# Designing a nanobody against a Leptospirillum copper-binding protein

How do you grip a surface made of short strands and glycine-containing loops? On this copper-binding protein from Leptospirillum, the site mixes polar backbone groups and amides with methionines and a tryptophan. A binder has to replace the water around the polar groups while fitting against the greasy ones.

The structures and binding outcomes here all come from computation, not experiment.

Target: MAGVLGMVLSGTLALADDMGGGMGDMNGMSNMSSGMGSSSSSPAVGHGKGVVKSLDTKAGTVTITHGPIKEFGWKGMTMAFSVKHRSFLSSLKKGEQVQFDVIQDNNGPVITKIEERP

Starting nanobody: QVQLVESVGGLVQPGDSLRLSCAASGPPFSLYSLAWFRQVPGKEREFVSHINNAGLTSYADSVEGRFTISRDSAKRTVYLQMNTLAPEDTAAYYCAAGRNSFIQPDSTASYDSWGQGTLVTVSS

Backbone model:
């Protein structure tokens, strides 16, 4: 488990054009302790509020016009999100005000929790 | 690293439609999120739209419902379909690419490759 590997640092770190460092600061990875099964490395969770603009049940996505998501530095915009569970889409309707939790995945933002807010 | 070339823009009337394209060459197209920004002289570049490498899209409030971004992997091209154009849409439009753009799609810092820009003028 010597993934500590300075190999990540093998000169390539100077290139600064690394992939989407959604975890940017590599928090949690540099602190590998006993090198086994630590479950402390969770992705940052963003918290958003907005209005549902559309649903795409085939794609498993919901489009939301939302306000800022401070944890990610996002301003308000209209954005398509994947949902972690397709059942979330069954309980949503166009025009609903919602609040939601979102994580950043390699394939884009994924809603992990979403609730209607009257 | 990736080279981006926008199509020629144009002069159009209010209410018209125009489609911009941006061809990408160099590294594999599938690695990039792509975006359109626009700039009026004297102002900072403004986010217009973004499409990530999985096809998820986002739009600035000012263009949502009127503009549509899409990508075509076979042609290595991103498009911006602009409908219902208004004089306030007059700007230089820039195509942008980055590998980190899905972190903050509306920030110019997320994109490390840019096209030269193309002028769209909507008569007033």
């Amino acid at each position: 488990m010597a993934g500590v590997l300075g190999m990540v640092l093998s000169g390539t770190l100077a290139l600064a054009d690394d992939m989407g460092g959604g975890m940017g600061d590599m928090n949690g990875m540099s602190n590998m302790s006993s090198g086994m099964g630590s479950s402390s490395s969770s992705p940052a969770v963003g918290h958003g509020k907005g209005v549902v603009k559309s649903l795409d049940t085939k794609a498993g996505t919901v489009t939301i016009t939302h306000g800022p998501i401070k944890e990610f530095g996002w301003k308000g915009m209209t954005m398509a999100f994947s949902v972690k569970h397709r059942s979330f889409l069954s309980s949503l309707k166009k025009g609903e005000q919602v609040q939601f939790d979102v994580i950043q995945d390699n394939n884009g933002p994924v809603i992990t929790k979403i609730e209607e807010r009257p | 690293q990736v080279q981006l070339v926008e199509s020629v823009g144009g002069l159009v009337q209010p209410g018209d439609s125009l489609r911009l394209s941006c061809a990408a060459s160099g590294p594999p197209f599938s690695l990039y999120s792509l975006a359109w920004f626009r700039q009026v002289p004297g102002k900072e570049r403004e986010f217009v739209s973004h499409i990530n490498n999985a096809g998820l899209t986002s739009y600035a409030d000012s263009v949502e419902g009127r503009f549509t971004i899409s990508r075509d992997s076979a042609k290595r091209t991103v498009y911006l379909q602009m409908n219902t154009l208004a004089p306030e849409d007059t700007a230089a439009y820039y195509c942008a690419a980055g590998r980190n753009s899905f972190i903050q799609p509306d920030s110019t810092a997320s994109y490390d490759s840019w096209g030269q820009g193309t002028l769209v003028t909507v008569s007033s």

Numbering runs sequentially along each chain, rather than following an antibody scheme. Mutations are always in the nanobody, and each mutant is compared with the parent, meaning the best design so far.

## 1. p.Leu56Val

Replacing Leu56 in CDR2 with valine is expected to hurt badly. The leucine lightly brushes target Thr61, Ala80, Ser82 and the Asn107–Pro109 stretch, whereas the mutant cannot be placed reliably on the target. Valine is shorter and branches at the beta carbon, so either reach or shape could be responsible.

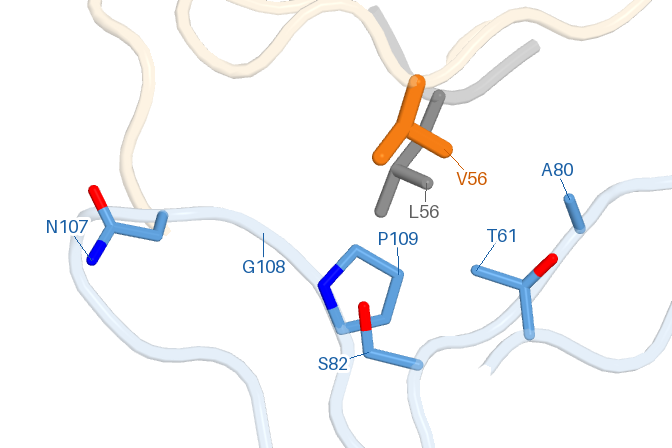
p.Leu56Val near target Thr61, Ala80, Ser82 and Asn107–Pro109, with the old side chain gray, the new one orange and target residues blue. The close-ups each come from a single predicted structure, whose polar contacts are dashed; the description keeps to bonds found in a majority of the models.

## 2. p.Leu56Ile

Isoleucine at the same position is computed to be strongly unfavorable. Leucine's light contacts again give way to an uncertain binding mode. Since isoleucine matches leucine in size, the likelier problem is the beta branch it shares with valine, which puts bulk beside the backbone.

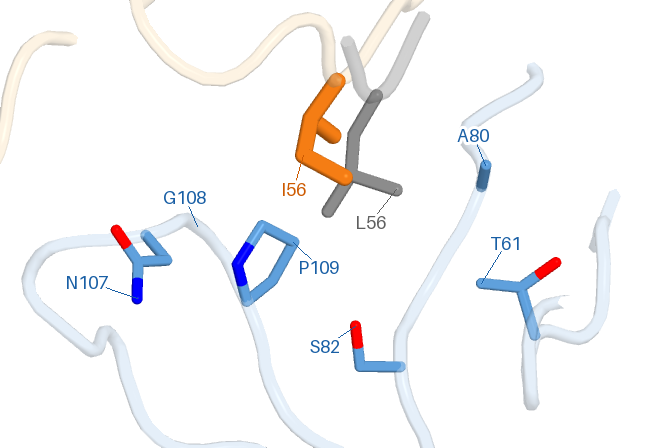
p.Leu56Ile with target Thr61, Ala80, Ser82 and Asn107–Pro109.

## 3. p.Asp106Gly

This CDR3 mutation is expected to hurt. Asp106 hydrogen-bonds to the backbone of target Lys75 and rests against Met77; glycine keeps only a faint contact with Met77. The nanobody shifts, its Gln104 trading a hydrogen bond to the target's Gly73 backbone for one to Phe72, and its Pro105 meeting target Met79. Those new contacts apparently cannot make up for the missing side chain.

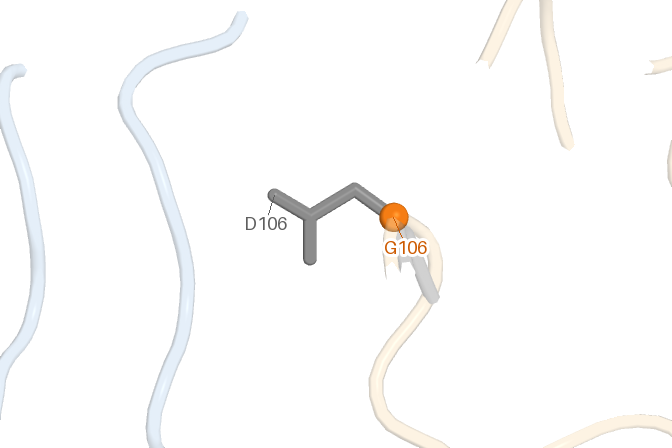
p.Asp106Gly, with the old binder laid onto the new pose.

## 4. p.Thr57Phe and p.Tyr59Ser

Together, these CDR2 mutations are computed to be about neutral. Positions 57 and 59 bond backbone to backbone with target Ala80 and Thr78, respectively, and both links survive a shift in pose, as main-chain bonds can when side chains change. Phe57 also leans against Ala80, but a gain at one position could be masking a loss at the other. The parent stays.

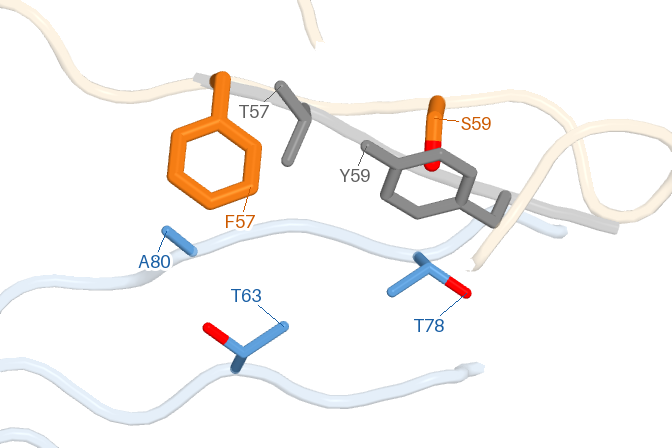
p.Thr57Phe and p.Tyr59Ser with target Thr63, Thr78 and Ala80.

## 5. p.Ile103Val

Shortening Ile103 in CDR3 is expected to make little difference. Its backbone keeps a hydrogen bond to target Trp74 and adds one to target Gln104. That extra bond brings no evident advantage, and the mutation is not kept.

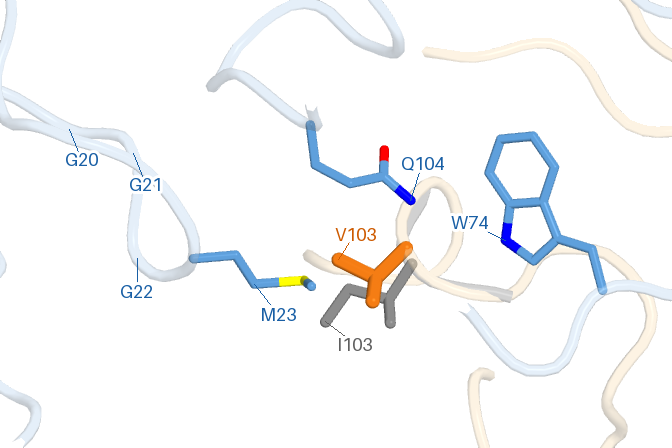
p.Ile103Val with target Trp74, Gln104 and Gly20–Met23.

## 6. p.Asn52Leu and p.Asn100Asp

This pair is expected neither to help nor to hurt. In CDR2, Asn52 hydrogen-bonds to the backbone of target Asn107, while leucine, which has no polar side-chain atoms, only skims Asn107–Pro109. Position 100 in CDR3 makes no lasting target contact as either residue. The Asn52 bond seems dispensable in this combination, and the parent is unchanged.

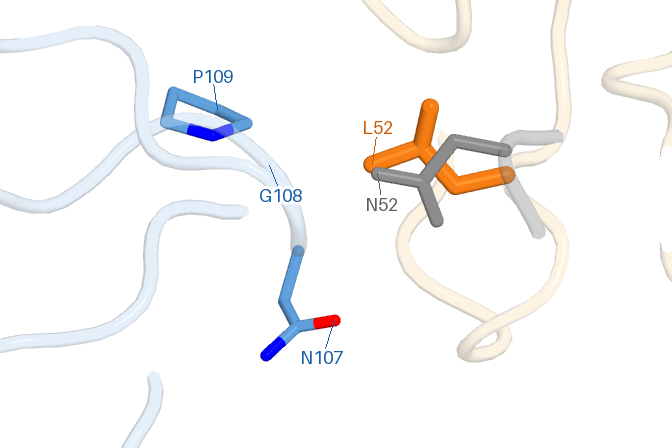
p.Asn52Leu with target Asn107, Gly108 and Pro109.

## 7. p.Phe102Ser and p.Gln104Val

Making both changes in CDR3 is computed to be highly unfavorable. In the parent, Phe102 grazes target Trp74 and Gln104–Asn106. The nanobody's own Gln104 hydrogen-bonds to the target's Gly73 backbone and lies against Gly73 and Trp74. The mutant has no dependable docked position. Valine cannot supply glutamine's hydrogen bond, and serine removes a hydrophobic ring, but their effects cannot be separated here.

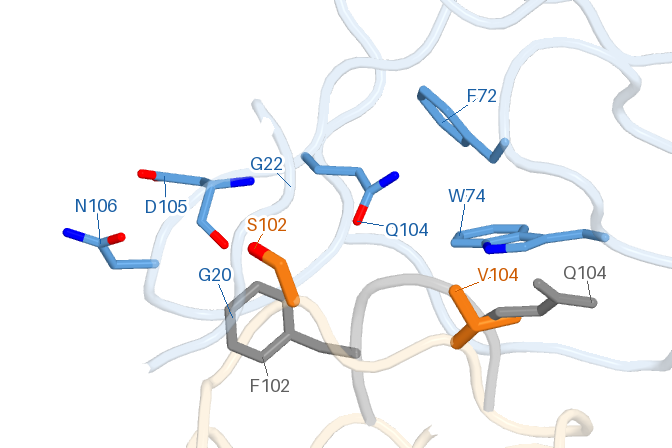
p.Phe102Ser and p.Gln104Val laid onto the earlier design's pose, with target Phe72, Trp74 and Gln104–Asn106.

## 8. p.Ile103Leu

Leucine at 103 is expected to help. Like valine, it keeps the backbone hydrogen bond to target Trp74 and gains one to target Gln104, but it also settles against that glutamine. Because valine is neutral, the added packing is the more plausible benefit, perhaps allowed by moving the branch one carbon outward. This mutant becomes the parent.

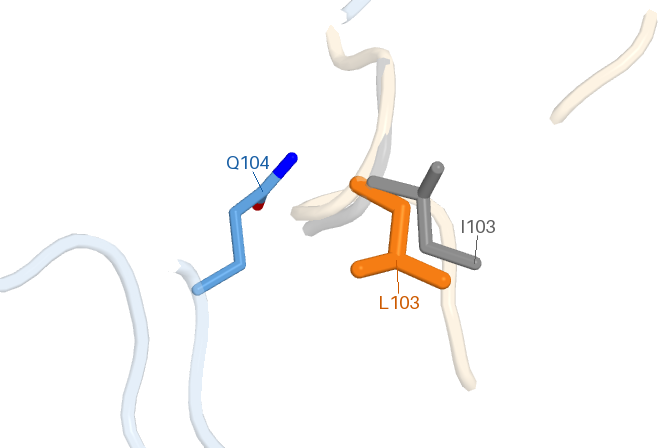
p.Ile103Leu beside target Gln104, with the old binder laid onto the new pose.

## 9. p.Ser101Met

A methionine at CDR3 position 101 is expected to hurt substantially. Ser101 has no persistent target contact in this parent. Methionine reaches target Asn106, the pose moves, and nanobody Ser58 comes against target Met77. More contact need not mean a better fit: the long hydrophobic side chain may crowd this polar loop.

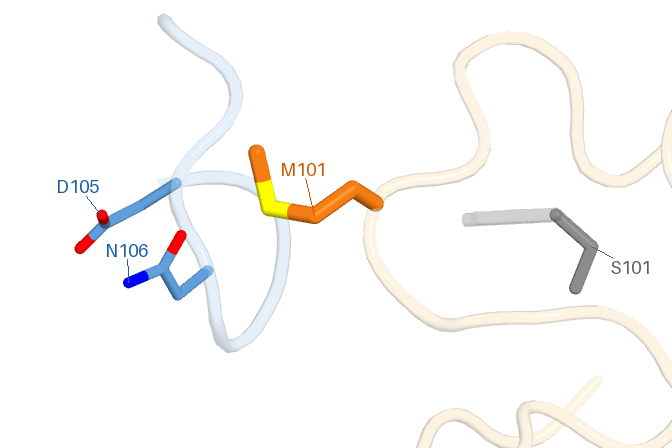
p.Ser101Met near target Asp105 and Asn106, with the old binder laid onto the new pose.

## 10. p.Leu56Ile

On the Leu103 parent, this mutation is again computed to be very unfavorable. Leucine's glancing contacts around target Ala80 and Gly108 are replaced by an unresolved binding mode. The change in CDR3 evidently does not relieve the apparent intolerance of beta branching at 56.

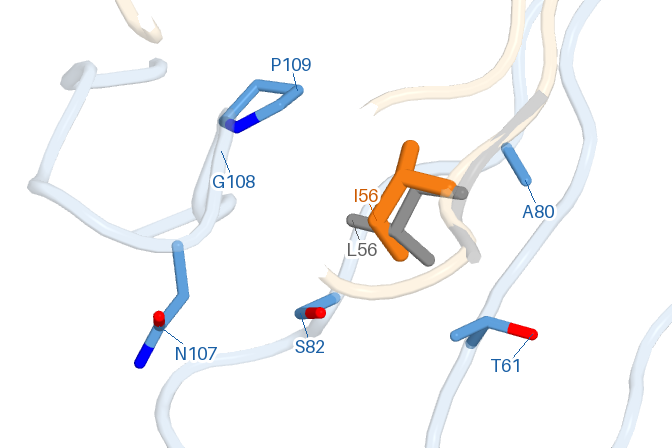
p.Leu56Ile with target Thr61, Ala80, Ser82 and Asn107–Pro109.

## 11. p.Arg99Leu

Swapping this CDR3 arginine for leucine is expected to hurt a great deal. Neither residue holds a contact with the target, so the interface does not explain the result. Arginine might support the loop's shape or the nanobody's charge balance.

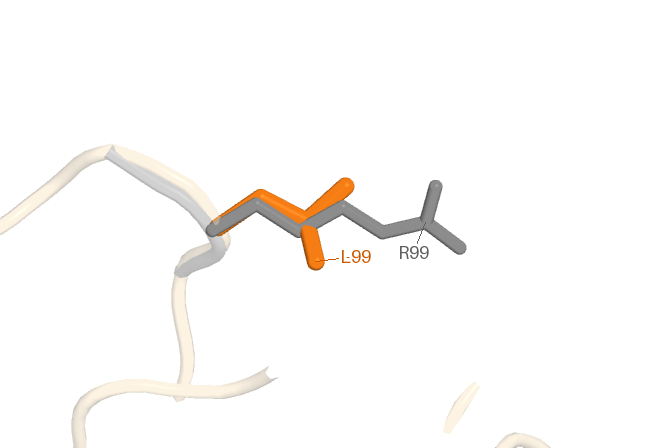
p.Arg99Leu, with the old binder laid onto the new pose.

## 12. p.Tyr59Ser

Taken alone, p.Tyr59Ser is computed to be unfavorable. The backbone bond to target Thr78 persists, leaving no lost contact to blame; the ring may help hold CDR2 in place. Phe57 could have offset this cost in mutant 4, although that mutant had a different parent.

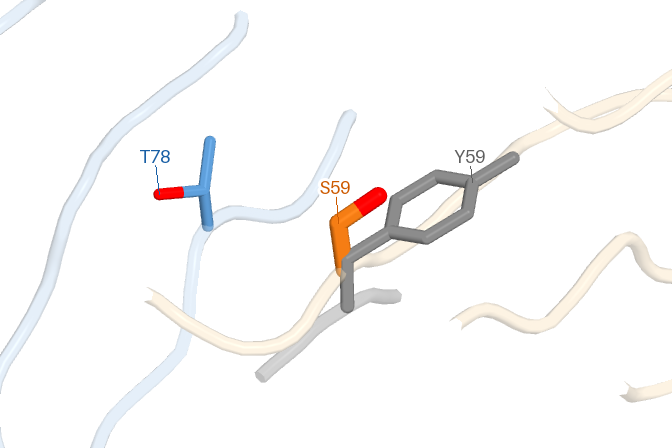
p.Tyr59Ser with target Thr78.

## 13. p.Pro105Phe

Phenylalanine in place of CDR3's Pro105 is expected to hurt severely. The proline nestles against target Trp74 and Met77, and without it no convincing complex emerges. Both residues suit a nonpolar surface, but phenylalanine is much larger and releases proline's restraint on the backbone, so size or loop shape probably matters.

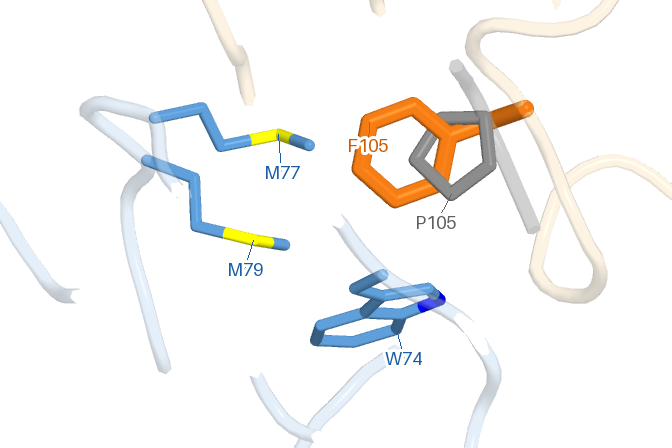
p.Pro105Phe with target Trp74, Met77 and Met79.

## 14. p.Phe102Val

Trimming Phe102 to valine is computed to be favorable. In this parent the ring presses against target Asn106, whereas valine only brushes target Gln104. Meanwhile, neighboring nanobody Ser101 gains a hydrogen bond to the backbone of target Gly108. A smaller hydrophobic residue may let CDR3 sit better against this loop. Val102 joins Leu103 in the new parent.

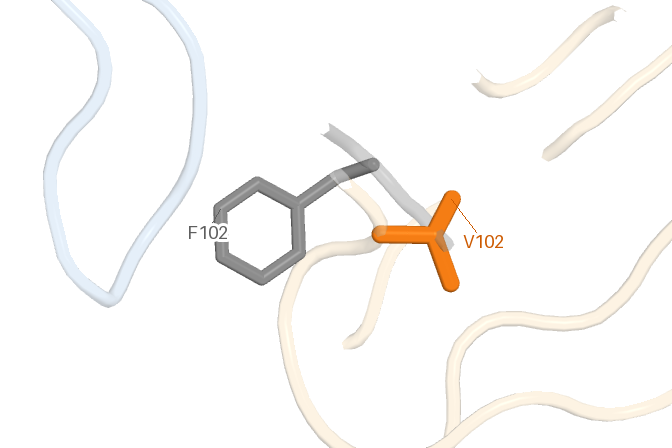
p.Phe102Val, with the old binder laid onto the new pose.

## 15. p.Asn52Gly and p.Asp112Glu

The computed effect of this pair is roughly neutral. Glycine gives up Asn52's hydrogen bond to the target's Asn107 backbone, while nanobody Leu56 gains packing against target Gly108. Position 112 in CDR3 has no stable target contact before or after. As in mutant 6, losing the Asn52 bond is tolerated alongside a second change. Neither mutation is kept.

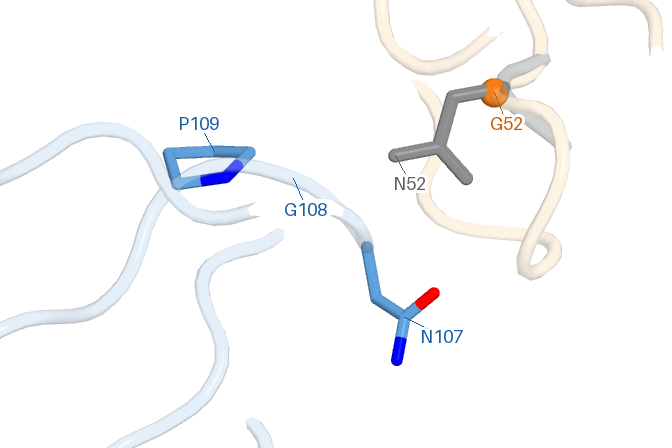
p.Asn52Gly with target Asn107, Gly108 and Pro109.

## 16. p.Asn100Val

Valine at 100 is expected to hurt considerably. Neither side chain engages the target consistently, yet nanobody Ala54 loses its contact with target Asn107, and Ser101 loses its bond to target Gly108. Aspartate was tolerated here in mutant 6, which suggests that a small polar residue supports a CDR3 conformation that valine disturbs.

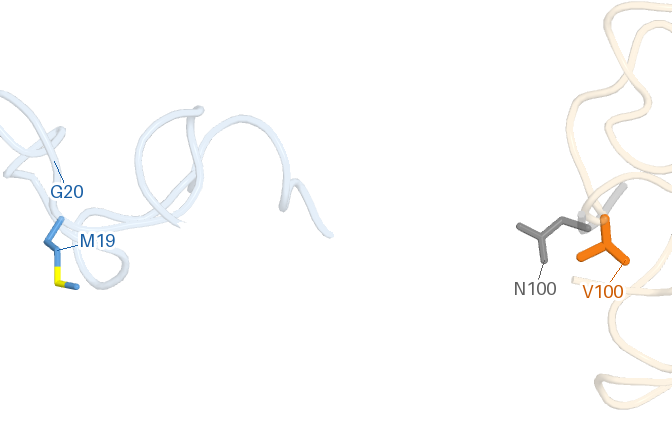
p.Asn100Val with target Met19 and Gly20.

## 17. p.Thr57Pro and p.Asp106Gln

In combination, these CDR2 and CDR3 mutations are expected to help. Pro57 keeps the backbone bond to target Ala80, presumably through its carbonyl since proline has no NH, and adds packing against that alanine. Gln106 preserves the bond to the target's Lys75 backbone and the Met77 contact, and now lies against Lys75 too. Nanobody Ala54 loses its contact with target Asn107.

Proline may stiffen CDR2, and glutamine offers more reach, but neither is tested alone, so the credit belongs to the pair. Both are carried forward.

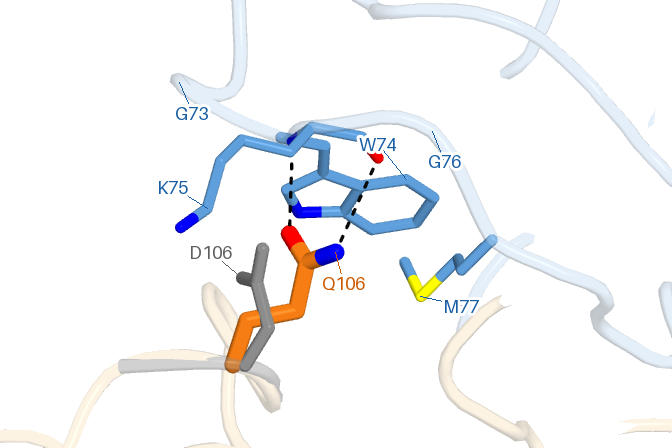
p.Asp106Gln with target Gly73, Trp74, Lys75, Gly76 and Met77.

## What the predictions favor

Mutant 17 is the best design overall, combining p.Thr57Pro, p.Phe102Val, p.Ile103Leu and p.Asp106Gln. It is computed to be far more favorable than the starting nanobody, with a confidently modelled interface.

Final nanobody: QVQLVESVGGLVQPGDSLRLSCAASGPPFSLYSLAWFRQVPGKEREFVSHINNAGLPSYADSVEGRFTISRDSAKRTVYLQMNTLAPEDTAAYYCAAGRNSVLQPQSTASYDSWGQGTLVTVSS

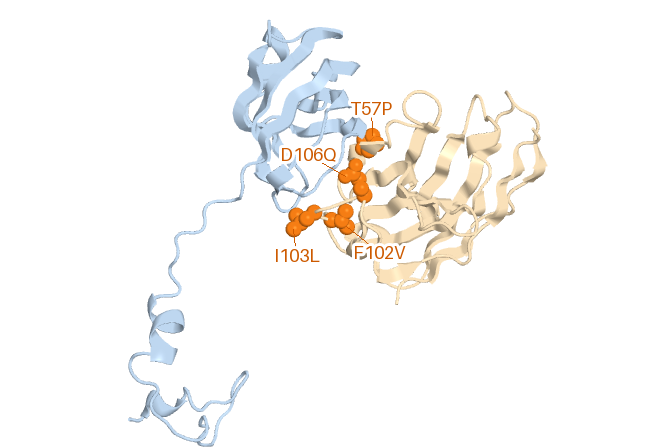
The final complex, with the target pale blue, the binder pale orange and side chains that differ from the start as orange spheres.

Along the target's Thr78–Ala80 strand, the predictions favor backbone pairing from nanobody positions 57 and 59, with Pro57 against Ala80 and tyrosine retained at 59. Leucine is preferred at 56. Nanobody Ser58 contacts target Met79, and framework Glu64 forms a salt bridge with target Lys53, though neither is tested by mutation.

Against the target's Gly73–Met77 stretch, the favored CDR3 has polar side chains at 104 and 106 that bond to the backbone, with compact Pro105 between them against Trp74 and Met77. Facing the target's Gln104–Gly108 segment, it has a small polar Ser101, a modest hydrophobic Val102 and Leu103 for packing. Position 52 appears more forgiving.

The predictions argue against beta branching at 56, large hydrophobic replacements at 101 or 105, glycine at 106, and serine at 102 combined with valine at 104. They also favor keeping positions 99 and 100 polar, even though neither makes a lasting contact with the target.